A binder at this site has to cover a nonpolar patch, formed by two helices and an adjoining loop, while accommodating the charged side chains and exposed backbone around it. The target is a UPF0033 domain-containing protein from Pseudomonadota, and the binder is a helical minibinder of 92 residues. All structures and effects on binding described here are predicted by computation, not measured in the laboratory.

Target sequence: MSDNEQDISVIGSSCPVPLIKLSQAVAEMAQGETLTITGDDPIFEVGVRDFCEANGHEILDVKVHAGGRIEIHIKV

Starting binder: SEEELRRRRRRKLRLFKFLTREIYEHLRRKAEETGDERYRRAFEVGDELYEEAEEASPDEVDELVEKFDRKLSRFYESFPFLREFIEVFRKQ

Predicted starting complex, target first:
Amino acid sequence: MSDNEQDISVIGSSCPVPLIKLSQAVAEMAQGETLTITGDDPIFEVGVRDFCEANGHEILDVKVHAGGRIEIHIKV
Amino acid sequence: SEEELRRRRRRKLRLFKFLTREIYEHLRRKAEETGDERYRRAFEVGDELYEEAEEASPDEVDELVEKFDRKLSRFYESFPFLREFIEVFRKQ
């Protein structure tokens, strides 16, 4: 089904690993599909926002959790 | 279609340039912060490769990925994320 959603955790990973993992996941996805990625690197959200801007993806939601964890929902 | 193939190559190049910049900056920072020779050597190779990525066209992306693989492979044991980076683009 084209509405398959992925949920990726990069908690505990630091730059540049979270963006490598995000790129790998996005490379396998069709336009319009969505994924959620969660990380706790201090520059994780900035990095994901830069990634989406550079690659033309839409951020649908950002949830801030305890311990510096940030959950980002992306449409490819 | 021909238009879709061109879009895929442009997308691939954008991802490749984006990750190359992120990795280049990471290696530069770690070399400066730690003084670790392994980071410094990887950064020096990355600096040359980053300039090539900045000037590449979509038609050149596959050749560039292969060149990066060859130039960076000696660092894969020290920095497994470099292998992961290259593999993102060799599977496309």
């Amino acid at each position: 089904m084209s509405d398959n959603e992925q949920d990726i955790s990069v908690i505990g990973s630091s730059c540049p690993v979270p963006l490598i993992k995000l790129s790998q996941a996005v490379a396998e996805m069709a336009q319009g599909e969505t994924l959620t990625i969660t990380g706790d690197d201090p520059i994780f959200e900035v990095g994901v926002r830069d990634f989406c801007e550079a690659n033309g993806h839409e951020i649908l939601d950002v949830k801030v959790h305890a311990g510096g964890r940030i959950e980002i929902h992306i449409k490819v | 279609s021909e238009e879709e193939l061109r879009r895929r190559r442009r997308r691939k190049l954008r991802l490749f340039k984006f990750l190359t910049r992120e990795i280049y900056e990471h290696l530069r920072r770690k070399a400066e912060e730690t003084g670790d020779e392994r980071y410094r050597r990887a950064f020096e190779v990355g600096d040359e490769l980053y300039e090539e990525a900045e000037e590449a066209s979509p038609d050149e992306v596959d050749e560039l990925v292969e060149k990066f693989d060859r130039k960076l492979s000696r660092f894969y044991e020290s920095f497994p994320f470099l292998r992961e980076f290259i593999e993102v683009f060799r599977k496309q």

Binder helix 1 lies across the patch, from Arg11 near target Val26 to His26 near target Cys15, while helix 4 meets target Ile20 and its neighbours. Each variant is built on and compared with the template, the best design up to that point.

## Variant 1

F18W + L19I + H26Y + V88F ranks far lower than the starting design. In the template, binder Phe18 rests against target Leu19, Asp50, Phe51 and Ala54, and binder Leu19 against target Leu19, Ile20 and Ser23. No reliable pose emerges for the variant. Three larger side chains and a newly β-branched one may crowd the interface, but their effects cannot be separated.

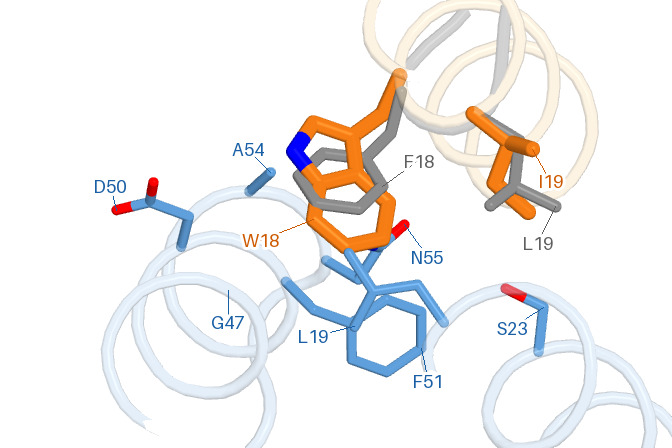
F18W and L19I, overlaid on the template pose near target Leu19, Ser23 and Phe51, with old side chains gray, new ones orange and target residues blue. Each close-up shows one of several predicted models, with close polar atoms joined by dashes; the text follows the consensus of the predictions, so the two can differ.

## Variant 2

With F18M + L19A + E22I + F85Y, predicted affinity decreases sharply, and the binder shifts. Binder Met18 keeps target Leu19 and Phe51 but loses Asp50 and Ala54. Binder Ala19 and Tyr85 touch only target Pro16, from which binder Ile23 and His26 withdraw. New contacts, including binder Ile22 against target Ile43 and Gly47, apparently cannot compensate for the thinner central packing.

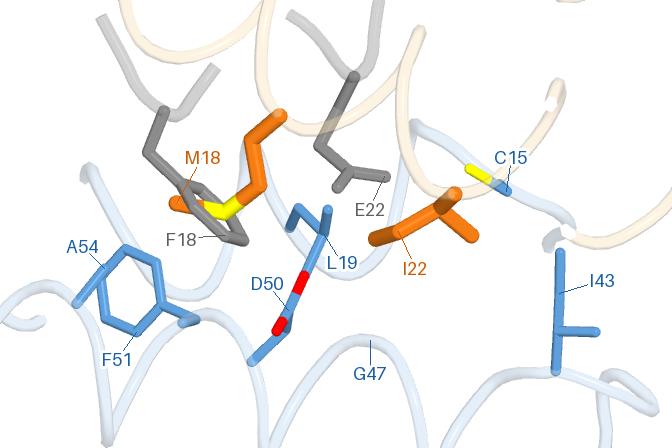
F18M and E22I beside target Leu19, Ile43, Gly47 and Phe51.

## Variant 3

R11N + L15S + L19Q + H26F also ranks far lower. Binder Arg11 and His26 donate or share hydrogen bonds with the backbone of target Val26 and Cys15, respectively, and both bonds disappear. Binder Ser15 and Gln19 form new hydrogen bonds, to target Asn55 and Leu19, but give up the leucines' packing on target Phe51 and Ile20. Polar groups are probably poor cover for this hydrophobic surface.

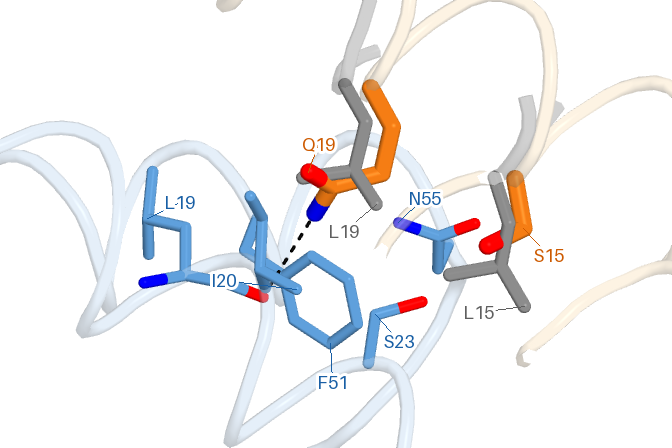
L19Q and L15S near target Leu19, Ile20, Phe51 and Asn55.

## Variant 4

R11H + F18L produces a large decrease in predicted affinity. The model cannot place this binder with confidence. Histidine may be too short to reach the backbone of target Val26 as arginine does, and leucine offers target Phe51 less surface than an aromatic ring.

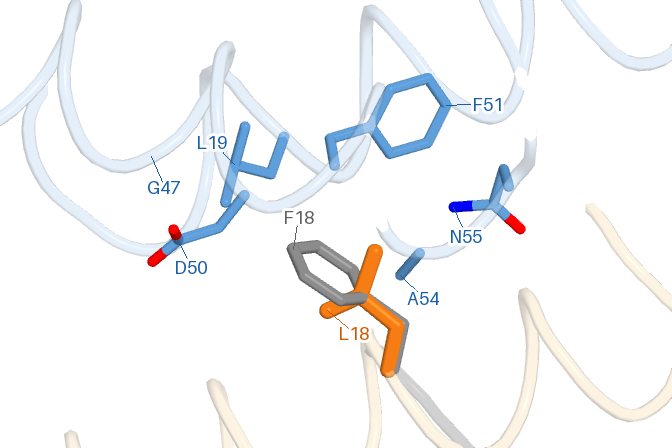
F18L, overlaid on the template pose, with target Leu19, Asp50, Phe51 and Ala54.

## Variant 5

R29A + D62H leaves the ranking essentially unchanged. Binder Arg29 only grazes target Cys15, and Ala29 has no lasting contact. Binder position 62 stays off the interface with either residue, so little is lost or gained. The starting design remains the template.

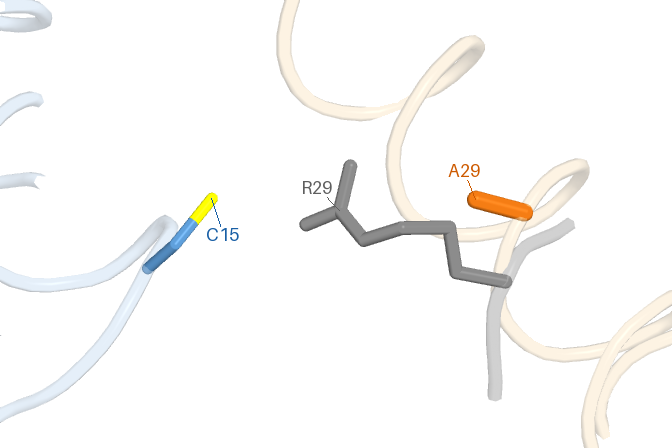
R29A next to target Cys15.

## Variant 6

Predicted affinity decreases steeply for F18I + E84R, and no dependable pose is found. Binder Glu84 normally forms a salt bridge with target Lys21, whereas arginine would bring like charges together. Isoleucine at binder position 18 also removes the flat ring that covers target Leu19 and Phe51.

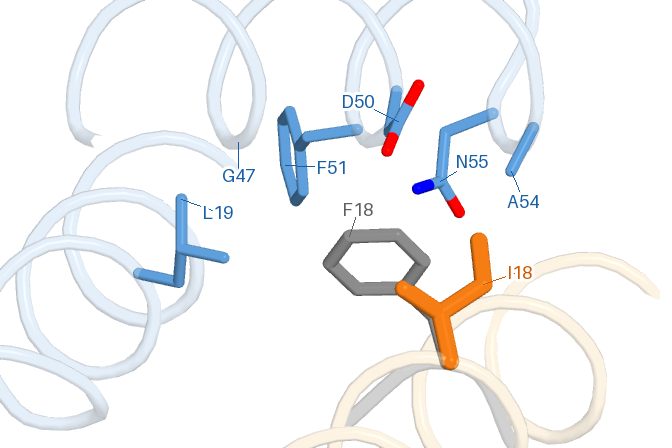
F18I, overlaid on the template pose, facing target Leu19, Asp50, Phe51 and Ala54.

## Variant 7

F18I + F81V ranks far below the template. Binder Phe81 lies against target Pro16 and Ile20, so this pair replaces aromatic contacts on both binding helices with smaller, β-branched side chains. The placement is again uncertain, consistent with too little nonpolar surface remaining to anchor the binder.

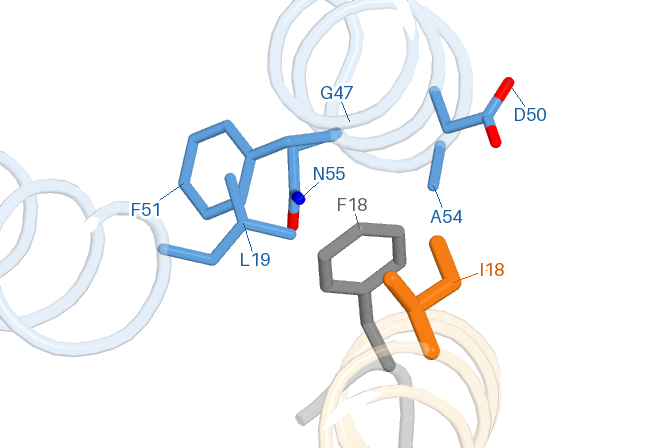
F18I with target Leu19, Asp50, Phe51 and Ala54.

## Variant 8

L15M + F81E ranks lower. Binder Met15 preserves the leucine's contact with target Phe51 and adds Ser23. Binder Glu81 still touches target Pro16 but loses Ile20. A carboxylate beside these nonpolar residues is the likelier liability, although neither substitution is tested alone.

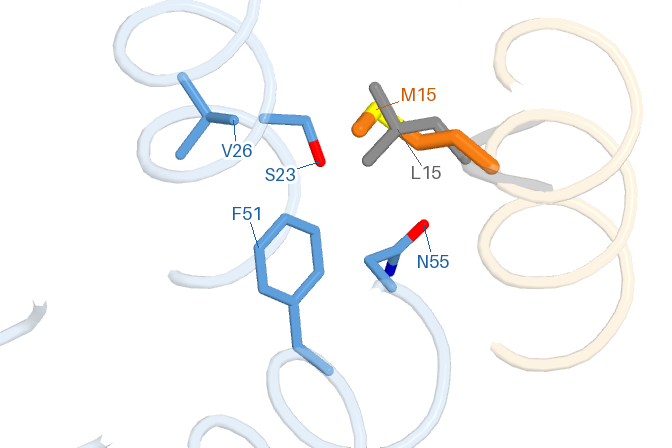
L15M near target Ser23 and Phe51.

## Variant 9

With E22K + S57E, predicted affinity increases. Binder Glu22 sits close to target Asp50, placing two negative charges together. Lys22 turns that repulsion into a salt bridge, while its aliphatic stem maintains the packing on target Leu19. Binder position 57, in a loop, makes no persistent contact, so the charge reversal is the probable cause. Both substitutions enter the template.

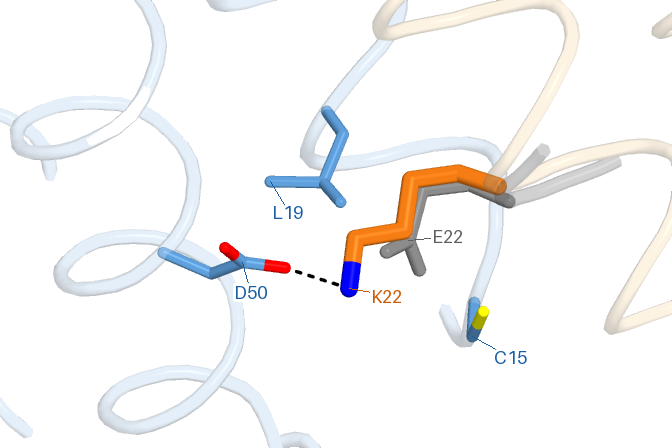
E22K beside target Leu19 and Asp50.

## Variant 10

R29A + E44R + D59S + D62H ranks about level with the new template. Apart from the glancing contact of binder Arg29 with target Cys15, none of these positions engages the target. The variant alters several charges away from the interface with little net effect, and is not retained.

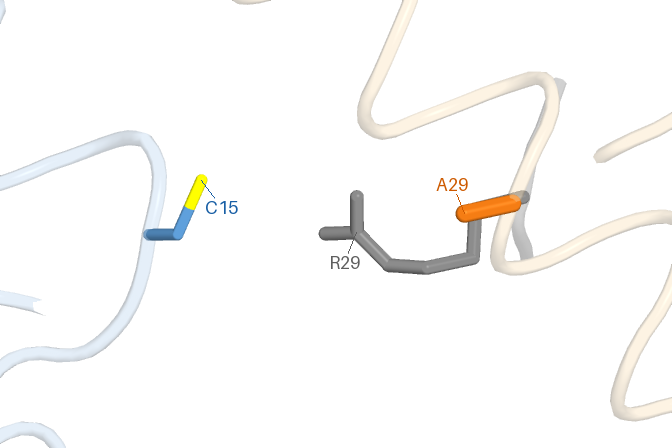
R29A with target Cys15.

## Variant 11

A large decrease in predicted affinity follows F18Y + L19I + K22R + F85V, which yields no trustworthy pose. Arginine preserves the positive charge facing target Asp50. However, Tyr18 adds a hydroxyl at the binder's central contact, while Ile19 and Val85 reshape the side chains that meet target Ile20. Individually modest changes may together spoil a close fit.

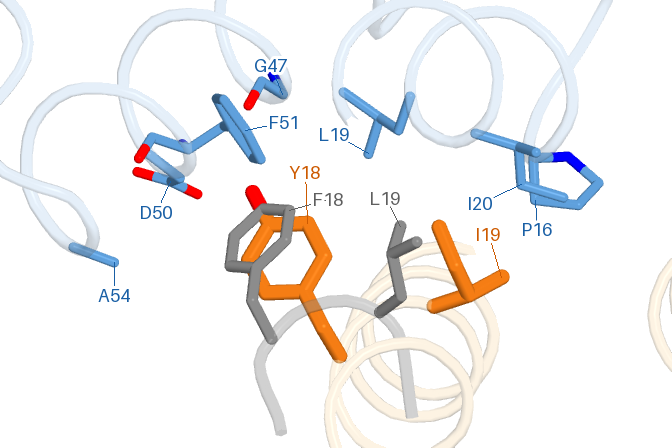
F18Y and L19I near target Leu19, Ile20, Asp50 and Phe51.

## Variant 12

I23F + V88Y ranks far lower. In the template, binder Ile23 touches target Pro16, and binder Val88 touches target Ser23 and Gln24. Aromatic rings may be too bulky for one or both spaces, though the variant's pose is too uncertain to show a clash.

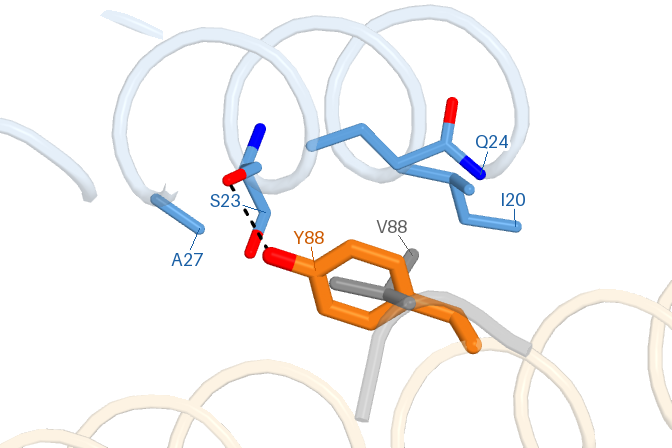
V88Y near target Ile20, Ser23, Gln24 and Ala27.

## Variant 13

For L15Y + F18L + L19G + E84M, predicted affinity decreases greatly. No well-defined complex is obtained. Binder positions 15 and 18, which both meet target Phe51, change shape together, and Met84 cannot form the salt bridge with target Lys21. Glycine at binder position 19 removes a packing side chain and may also loosen helix 1.

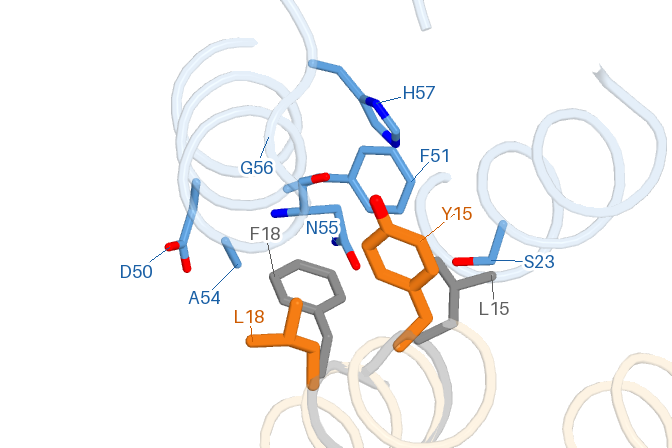
F18L and L15Y, overlaid on the template pose, near target Ser23, Phe51, Ala54 and Asn55.

## Variant 14

H26F + E32R + E84L + R90K makes no appreciable difference to the ranking. Binder Phe26 covers target Cys15 and Pro16 much as histidine does in the current template. Binder Leu84 exchanges the salt bridge with target Lys21 for packing against Ile20 and Lys21, possibly an even trade. Binder positions 32 and 90 lie outside the interface, and the template stays as it is.

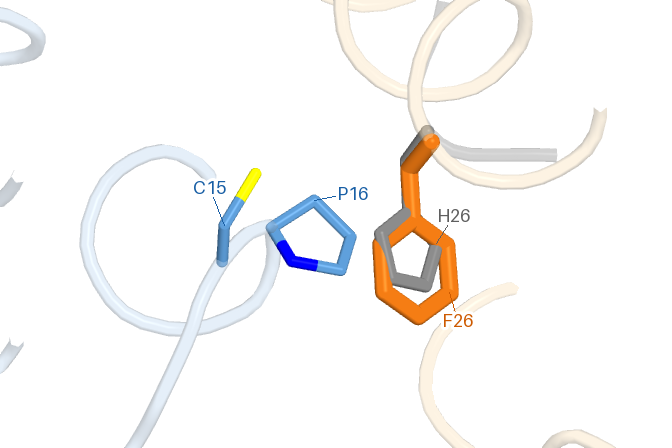
H26F against target Cys15 and Pro16.

## Variant 15

E3A + R11K + E33A + E84L ranks higher. Binder Lys11 keeps arginine's hydrogen bond to the backbone of target Val26, adds one to the backbone of Met29, and packs against Val26 and Ala27. Lysine plausibly suits the exposed carbonyls at this helix end.

Binder Leu15 also gains target Ala27, and Leu84 gives up the salt bridge to rest on target Ile20, which binder Phe81 leaves. Neither new alanine contacts the target. Since E84L also occurs in the neutral variant 14, Lys11 is the more likely contributor, but it is not isolated. All four substitutions are carried forward.

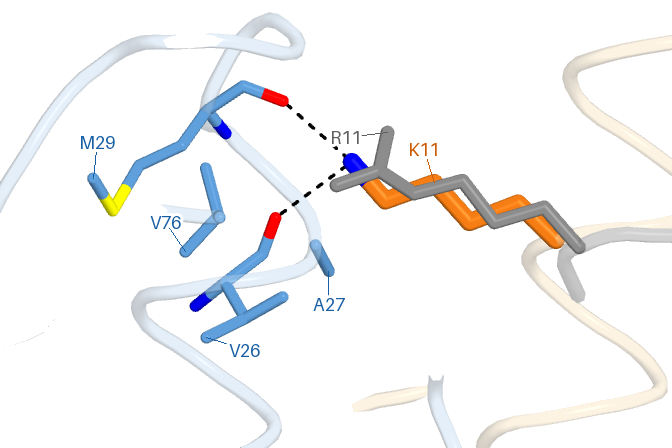
R11K beside target Val26, Ala27 and Met29.

## Variant 16

V45I + A53G + D62H + S73A increases predicted affinity. These positions, in binder helices 2 and 3, make no steady contact with the target before or after substitution. Elsewhere, binder Phe81 regains target Ile20 and Leu84 reaches target Lys21, while binder Ile23 and Phe85 lose target Pro16 and Ile20, respectively. A small rearrangement of the binder's helices is possible, but the contacts do not explain the gain. The substitutions are retained.

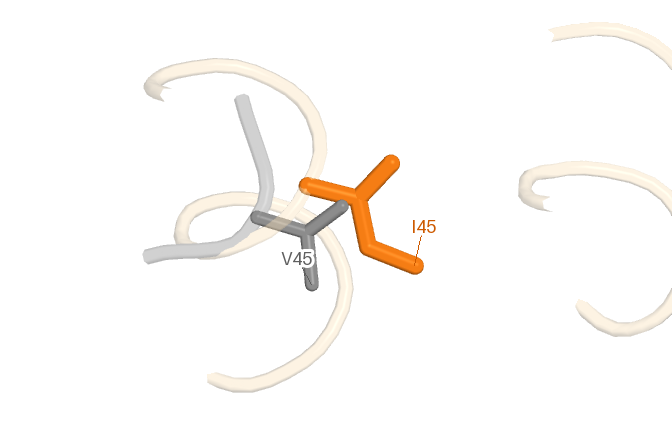
V45I, with no target residue close enough to be drawn.

## The resulting design

Variant 16 is the best design overall, ranking far higher than the start, with a confidently predicted interface. It carries E3A + R11K + E22K + E33A + V45I + A53G + S57E + D62H + S73A + E84L.

Final binder: SEAELRRRRRKKLRLFKFLTRKIYEHLRRKAEATGDERYRRAFEIGDELYEEGEEAEPDEVHELVEKFDRKLARFYESFPFLRLFIEVFRKQ

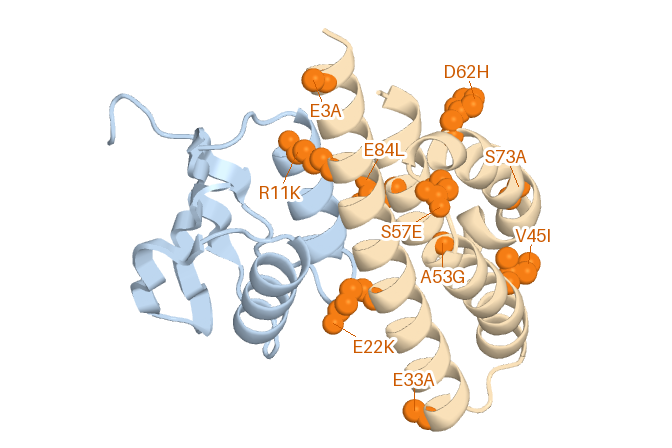
The final complex, with the target pale blue, the binder pale orange and side chains that differ from the start as orange spheres.

## What the target favors

The predictions favor a closely fitted hydrophobic centre on binder helix 1: Phe18 against target Leu19, Phe51 and Ala54, Leu19 against target Leu19, Ile20 and Ser23, and Leu15 against target Ala27 and Phe51. Every variant that replaces binder Phe18 or Leu19 ranks far lower, although always with other substitutions present. Helix 4 completes the nonpolar cover, with Phe81 and Leu84 on target Ile20 and a compact Val88 beside target Gln24.

At the rim, the predictions favor positive charge near target Asp50, supplied in the final design by binder Lys22 and Arg21, and a lysine at binder position 11 that reaches the backbone of target Val26 and Met29. Either histidine or phenylalanine appears acceptable at binder position 26, over target Pro16.

The features to avoid, on this computed evidence, are negative charge facing target Asp50, polar or undersized side chains over the hydrophobic patch, and added aromatic bulk at binder positions 23 and 88.